Variants of a minibinder against thioredoxin domain-containing protein 8

The target is thioredoxin domain-containing protein 8.

Target sequence: MVQIIKDMDEFSRFLKAAGCKLVVVEFSAKWCGPCKRIYPLVHAMSLQYQNVMFANVDVDDSKELAQTCHIRSVPTFQMFKQTQKVTLYSRIKRAICCNGNGFMSEPIFEFCGADAQKLEVKIQELM

Starting binder sequence: VLSFLEAFRVAAEIAKEQGGEEGKESAKTLKEYFLRKIRRGKNENAEEVAELIEELEEAFEEQSQ

Computed backbone of the complex, before any changes:
């Protein structure tokens, strides 16, 4: 299923709920023709890859989130994956005292455009 | 891993719900995507998905007449 994310709090909770699973976030807009055309395929992938978490963010409904993620065009796909470094970081964090914002703030992969083949290839590669 | 058949059926329903010219474009994109997957992959439901593609095309052909 594709989860609609409206703000930064929902985004953070979604990333945490995903655990170590790959997270695919589509940034879209209601005026975006290519977004509408690829949406059935993105939904189909969400059912086909149940071990991957899918989210959609409307850049007009969630302007602050889109700005924070540095979205400049739609559709844009950002992929996130929590690494086992988080486990090591809990021990290191006490010794070093910082690591950004306390959750993964940067995607491991990003691309723009309604390219369903590229999206699926990267899902298979990164999952 | 989910069945191609289930994925295609859900995507086809979304395209039908879009309707009009947007729905036709989505259905065309969906057909091209799944046909390419069938040709490149060894998918168990290739024949059944091909039948559903024909049904989807027929649904939009009625709108063309």
């Amino acid at each position: 299923m594709v989860q609609i994310i409206k703000d930064m709090d929902e985004f953070s909770r979604f990333l945490k709920a995903a655990g170590c699973k790959l997270v695919v976030v589509e940034f879209s807009a209601k005026w975006c023709g290519p977004c509408k055309r690829i949406y059935p395929l993105v939904h189909a992938m969400s059912l086909q890859y149940q071990n991957v978490m899918f989210a959609n963010v409307d850049v007009d409904d969630s302007k602050e989130l889109a700005q924070t993620c540095h979205i400049r065009s739609v559709p844009t796909f950002q992929m996130f994956k929590q690494t086992q470094k988080v486990t090591l970081y809990s021990r290191i964090k006490r010794a070093i005292c910082c690591n950004g914002n306390g959750f993964m703030s940067e995607p491991i992969f990003e691309f723009c455009g309604a390219d369903a083949q590229k999206l699926e290839v990267k899902i298979q590669e990164l999952m | 891993v989910l069945s191609f058949l289930e994925a295609f059926r859900v995507a086809a329903e979304i395209a039908k719900e879009q309707g009009g010219e947007e729905g036709k474009e989505s259905a065309k994109t969906l057909k091209e995507y799944f046909l390419r997957k069938i040709r490149r992959g060894k998918n168990e439901n290739a024949e059944e998905v091909a039948e559903l593609i024909e049904e989807l095309e027929e649904a939009f052909e009625e709108q063309s007449q």

All structures and effects described here come from computational assessment of the interface, not from experiment.

The first mutant makes the replacements L2I and E22L in the starting binder, which serves as the parent, and its predicted affinity is about the same. In the binder's N-terminal loop, Ile2 lies against target Leu47 just as Leu2 does. On helix 2, Leu22 gives up the salt bridge from Glu22 to target Lys36, but packs against both that lysine and the neighboring Arg37. The added packing may offset the lost charge pair. Neither replacement is kept.

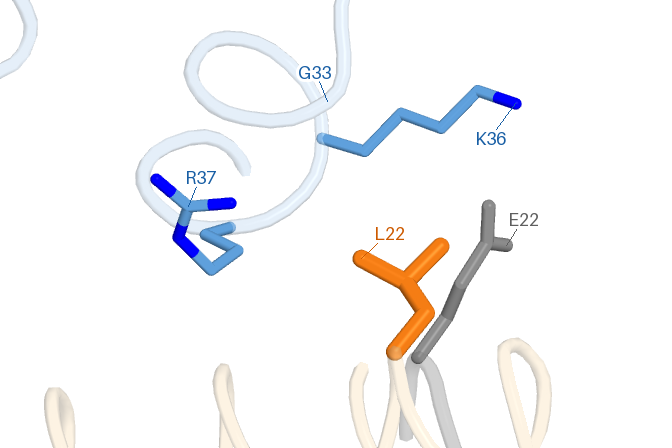
Binder replacement E22L beside target Gly33, Lys36 and Arg37, with the old side chain in gray, the new one in orange and target residues in blue. Throughout, dashed lines are the polar contacts of just the one model drawn; a bond that most other predictions lack is treated as absent in the text.

I14V with Q18E, both on helix 1, is predicted to bind far worse. In the parent, Ile14 covers target Tyr39, Pro40 and His43, and Gln18 hydrogen-bonds to the backbone of target Lys36. The mutant cannot be placed reliably on the target, so any explanation is tentative: valine has less reach, and glutamate cannot donate a hydrogen bond as an amide can. The parent stays.

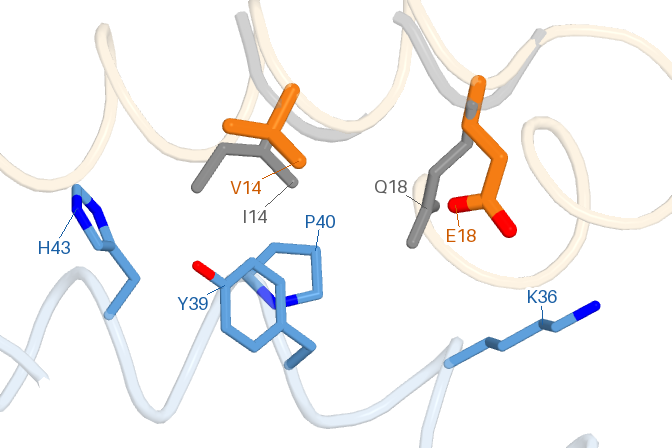
Binder replacements I14V and Q18E with target Lys36, Tyr39, Pro40 and His43.

The helix 2 pair F34I and K37Y is disfavored by the calculation and is set aside. The parent's Phe34 rests on target Leu41 and Ala44, while its Lys37 hydrogen-bonds to target Gln48 and forms a salt bridge with target Glu120. No dependable model of the new contacts emerges. Losing the aromatic ring at 34, the positive charge at 37, or both could be responsible.

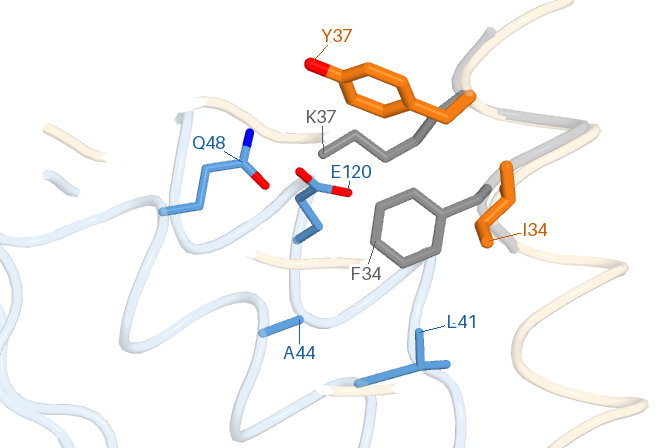
Binder replacements F34I and K37Y with target Leu41, Ala44, Gln48 and Glu120.

With V1Q and Y33F, predicted affinity is higher. Binder Tyr33, on helix 2, packs against target Leu41, Met45 and Glu120 and hydrogen-bonds to the glutamate. Phe33 lacks that bond, but keeps the packing and extends it to target Ala116 and Gln117, which suggests that a purely nonpolar ring suits this site. Binder residue 1 only grazes the target in either form, although its share cannot be separated. Elsewhere, binder Ala7 loosens from target Ala44, and binder Lys37 loses its hydrogen bond to target Gln48. This mutant becomes the parent.

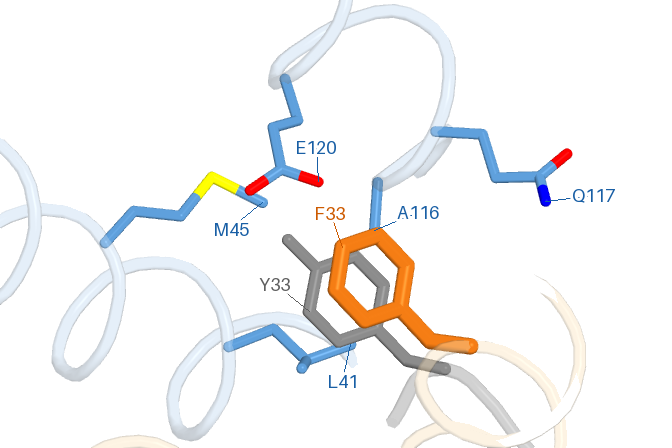
Binder replacement Y33F among target Leu41, Met45, Ala116, Gln117 and Glu120.

A mutant carrying S26M and F33L is strongly disfavored, and neither replacement is retained. In the parent, Ser26 on helix 2 sits at the edge of contact with target Lys36, Arg37 and Pro40, and Phe33 spans the patch around target Leu41 and Met45. The mutant's binding mode is uncertain. Methionine may be too large for the space at 26, or leucine may cover too little of the surface under the ring.

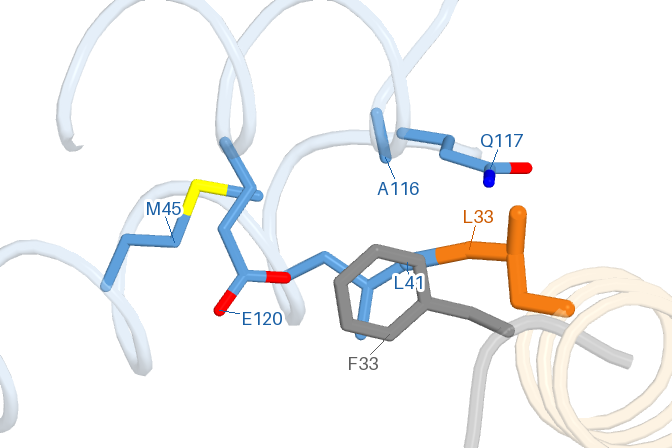
Binder replacement F33L among target Leu41, Met45, Ala116, Gln117 and Glu120.

L30I, made alone on helix 2, is predicted to bind better. Both side chains pack against target Leu41, while new contacts appear from binder Leu2 to target Gln48 and from binder Val10 to target Ala44. Leucine and isoleucine are the same size and differ in where they branch, so the gain plausibly reflects a small shift in how the binder seats. Ile30 is carried forward.

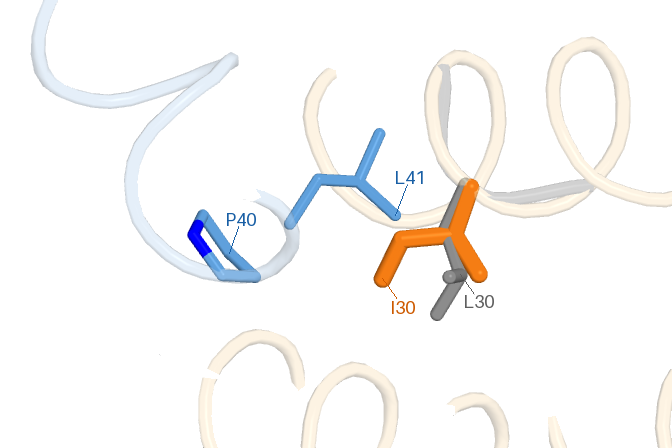
Binder replacement L30I next to target Pro40 and Leu41.

For A7V with K37I, predicted affinity is much lower. On helix 1, Val7 packs against target Ala44 and Gln48, which Ala7 hardly reaches. Binder Ile37, however, only skims target Gln117 and Glu120, and the lysine's salt bridge to that glutamate is gone. Binder Ser26 gains contact with target Pro40, while binder Leu2 leaves target Gln48. The lost charge pair is a likely cause, though valine may contribute. The parent is unchanged.

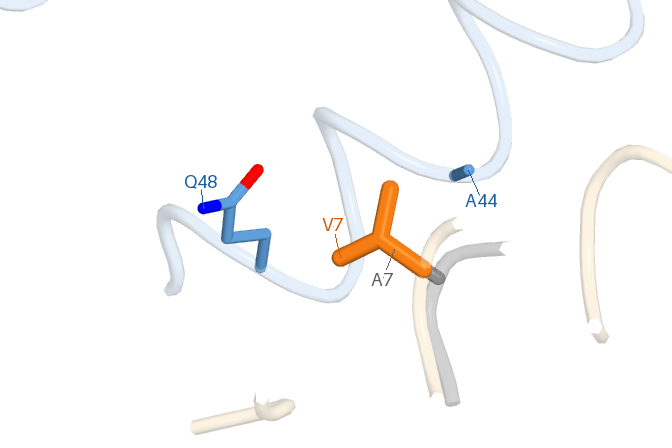
Binder replacement A7V facing target Ala44 and Gln48.

Combining A11F and E22Q gives a mutant predicted to bind far worse, and it is dropped. The parent's Ala11, on helix 1, sits directly on target Pro40, where a phenyl ring probably has no room. Binder Gln22 also lacks the charge for a salt bridge with target Lys36. Both explanations are inferred from the parent, since the mutant has no trustworthy bound structure.

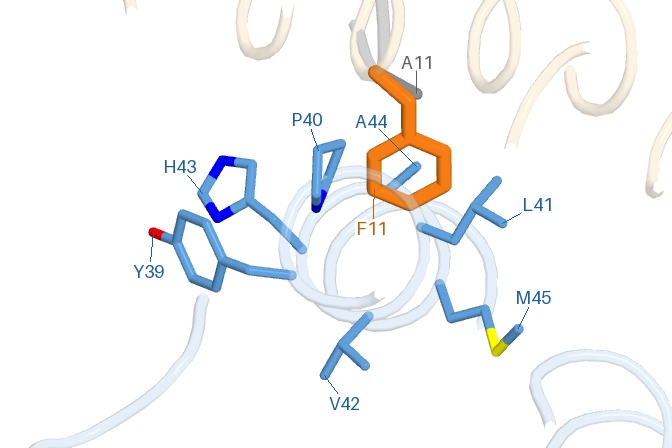
Binder replacement A11F laid onto the parent's pose, with target residues Tyr39 through Met45.

The single replacement T29S is disfavored by the calculation. At this helix 2 position, threonine and serine both make only glancing contact with target Arg37 and Leu41, so the contacts do not explain why removing a methyl group matters. The binder keeps Thr29.

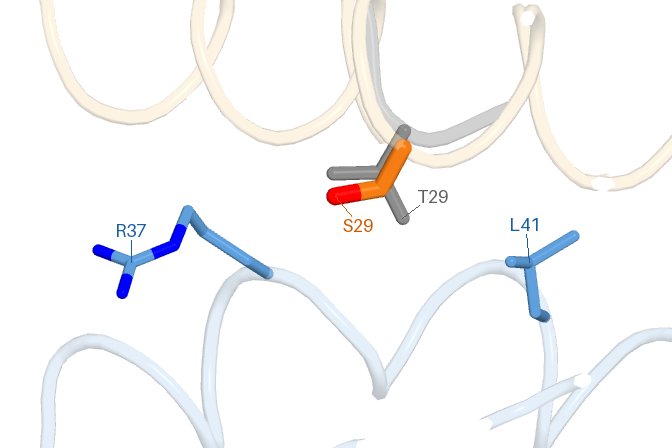
Binder replacement T29S near target Arg37 and Leu41.

A7I together with Q18N lowers predicted affinity. Binder Ile7 packs against target Gln48, while binder Leu2 loses its contact there. Asn18, one methylene shorter than the parent's glutamine, loses the hydrogen bond to the target Lys36 backbone and finds no lasting partner. Binder Ser26 gains hydrogen bonds to the backbone of target Lys36 and Arg37, apparently without making up the difference. Short reach at 18 or branching at 7 could be at fault, and neither replacement is kept.

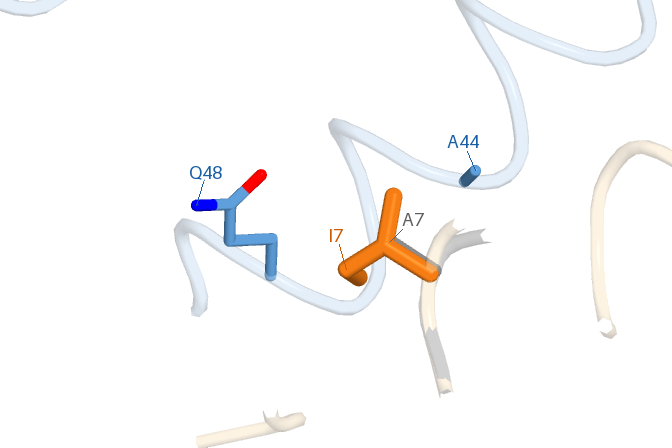
Binder replacement A7I facing target Ala44 and Gln48.

The mutant with A7F and I14A is favored by the calculation. Binder Phe7 packs against target Ala44 and reaches Met45, while binder Ala14 keeps target Pro40 and releases Tyr39 and His43. The binder also gains a hydrogen bond from its Leu2 backbone to target Gln48, another from Ser26 to the target Lys36 backbone, and packing of Gln18 against target Pro40. Moving bulk along helix 1 may let it settle better, but neither replacement can be credited alone. Both enter the parent.

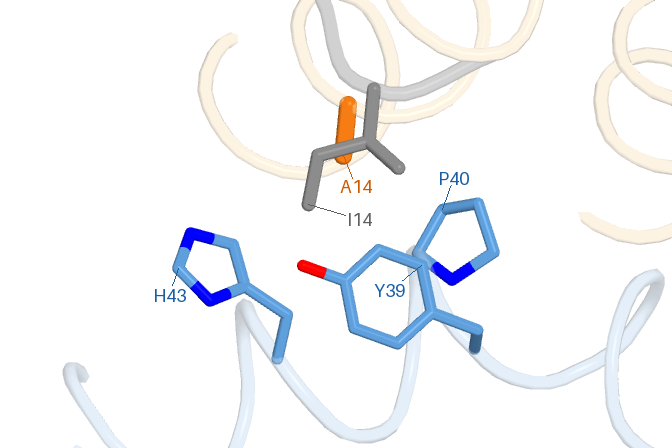
Binder replacement I14A opposite target Tyr39, Pro40 and His43.

Q18M and E25D leave predicted affinity essentially unchanged. Binder Met18 trades the backbone hydrogen bond with target Lys36 for packing against that residue, and stays on target Pro40. On helix 2, Asp25 lies against target Arg37 as Glu25 does. A long nonpolar side chain at 18 may therefore compensate for the missing bond. The parent is retained.

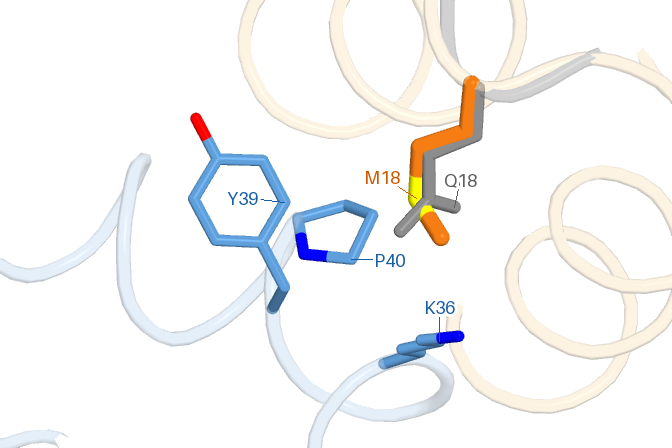
Binder replacement Q18M with target Lys36, Tyr39 and Pro40.

T29W is neither favored nor disfavored, and is not adopted. Where the threonine is scarcely in contact, binder Trp29 packs against target Pro34, Arg37, Ile38 and Ala114, and binder Val10 picks up target Leu47. In exchange, binder Ala11 leaves target Pro40, binder Ser26 stops packing against target Arg37, and the salt bridge from binder Glu22 to target Lys36 opens. The gains and losses seem to cancel.

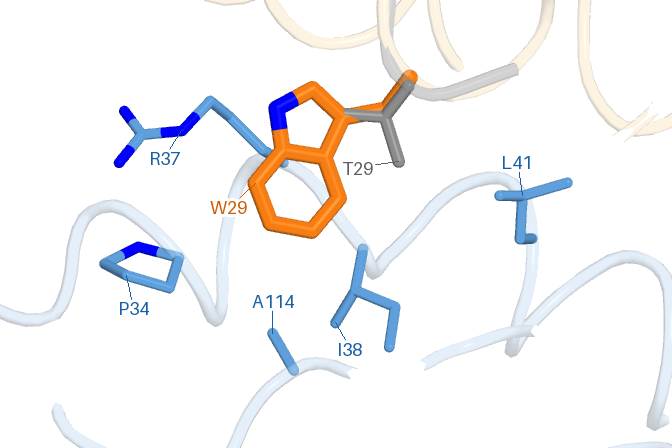
Binder replacement T29W with target Pro34, Arg37, Ile38, Leu41 and Ala114.

On helix 3, A59Y is predicted to bind better. Neither alanine nor tyrosine makes sustained contact with the target, and the interface gains only the packing of binder Val10 against target Leu47. An indirect effect through the binder's fold is possible, but the contacts offer no clear explanation. Tyr59 joins the parent.

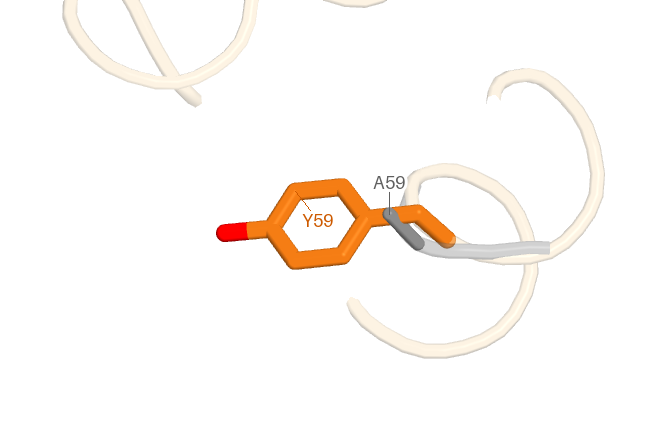
Binder replacement A59Y, with no target residue close enough to be drawn.

With V10T and E22D, the binder is predicted to bind about as well as the parent. Thr10 on helix 1 keeps the valine's contact with target Ala44 but not with Leu47. Binder Asp22 preserves the salt bridge to target Lys36 without the glutamate's packing, and binder Gln18 gains contact with target Tyr39. The lost packing appears minor or compensated. Neither replacement is carried forward.

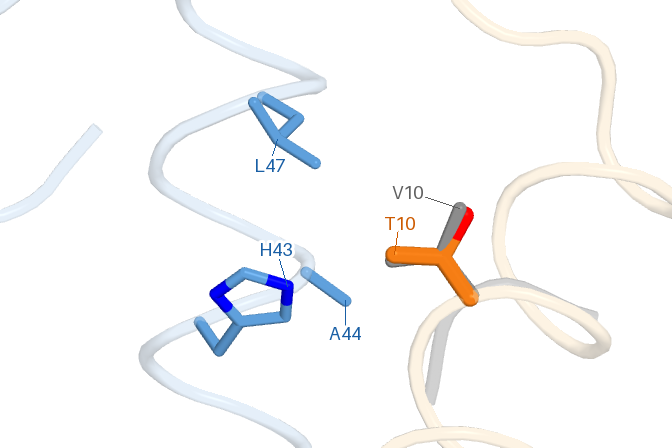
Binder replacement V10T near target His43, Ala44 and Leu47.

V10A plus A14V makes no clear difference to predicted affinity. Binder Ala10 holds target Ala44 and loses Leu47, whereas binder Val14 extends from target Pro40 to Tyr39 and His43. Binder Ala11 also reaches target Leu41. Packing lost on one turn of helix 1 may be recovered on the next. Valine at 14 is tolerated here, which hints that the earlier I14V and Q18E result owes more to the glutamate or to the different parent. The parent stays as it is.

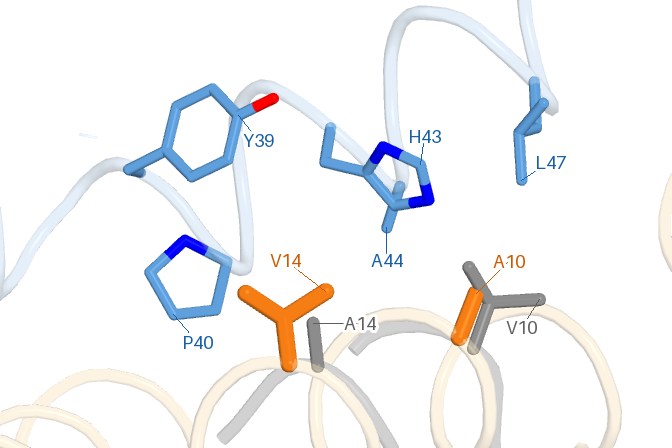
Binder replacements V10A and A14V with target Tyr39, Pro40, His43, Ala44 and Leu47.

When F7L is paired with K37R, predicted affinity is lower. Binder Leu7 still meets target Ala44 and Gln48 but falls short of Met45. Binder Arg37 maintains the salt bridge with target Glu120, and binder Thr29 gains packing against the target's own Arg37. Since the charge pair survives, losing the ring's reach is the likelier cause, although the two replacements are not tested separately. Both are left out.

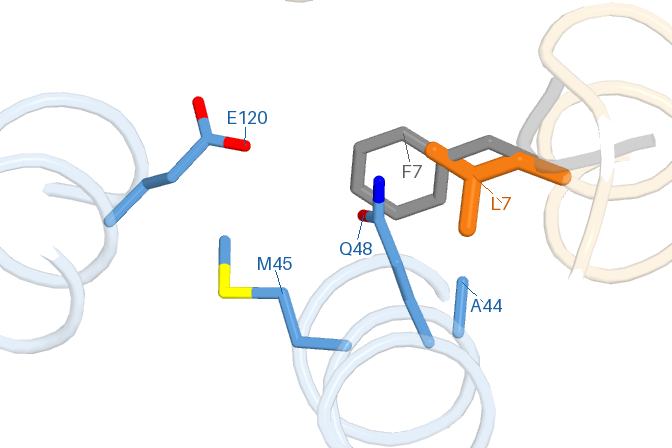
Binder replacement F7L with target Ala44, Met45, Gln48 and Glu120.

E22D on its own is neutral in the calculation. Binder Asp22 again forms the salt bridge with target Lys36 without packing against it, and binder Ser26 loses its packing against target Arg37. Side-chain length seems to matter little here, and the parent keeps Glu22.

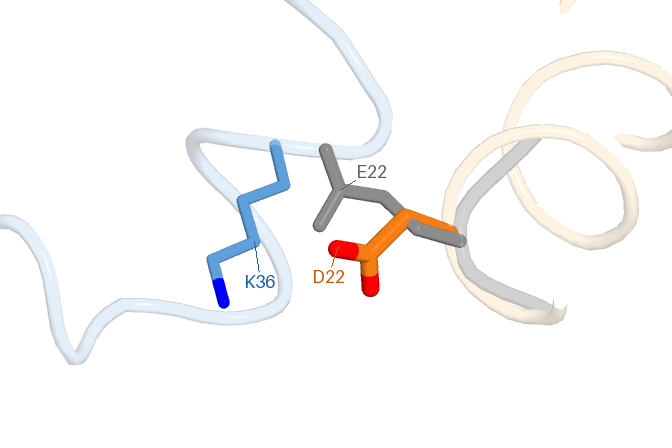
Binder replacement E22D beside target Lys36.

The best design overall is the parent established by A59Y. It carries V1Q, A7F, I14A, L30I, Y33F and A59Y, has a confidently modelled interface, and is predicted to bind far better than the starting binder.

Final binder sequence: QLSFLEFFRVAAEAAKEQGGEEGKESAKTIKEFFLRKIRRGKNENAEEVAELIEELEEYFEEQSQ

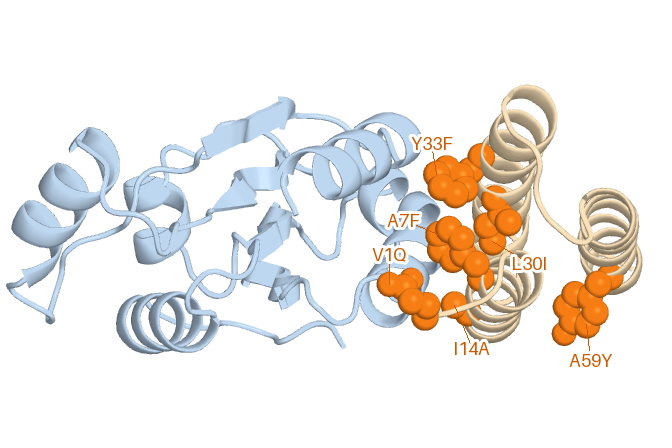
The whole final complex, with the target in pale blue, the binder in pale orange and the side chains that differ from the start as orange spheres.

Against this target, the predictions favor a nonpolar face on binder helices 1 and 2 that covers target Pro40, Leu41, Ala44 and Met45. Phenylalanine is the preferred residue at binder positions 7 and 33, where both rings reach target Met45, though each is introduced alongside another replacement. Isoleucine is favored over leucine at 30, and binder Phe34 adds to the cover of target Leu41. Over target Pro40, the favored binder has alanine at 11 and 14, with valine tolerated at 14 when 10 is alanine. Tyrosine at 59 is favored without contacting the target.

Around this core, the predictions favor a long, uncharged side chain at binder position 18, serine at 26 near the target Lys36 backbone, and lysine at 37 to pair with target Glu120. Binder positions 10, 22 and 25 appear more permissive. Serine at 29 is disfavored in its own right. The other things to avoid are inferred from double mutants: bulk at 11 or 26, aliphatic residues in place of the rings at 7, 33 or 34, a short or acidic residue at 18, and loss of the positive charge at 37.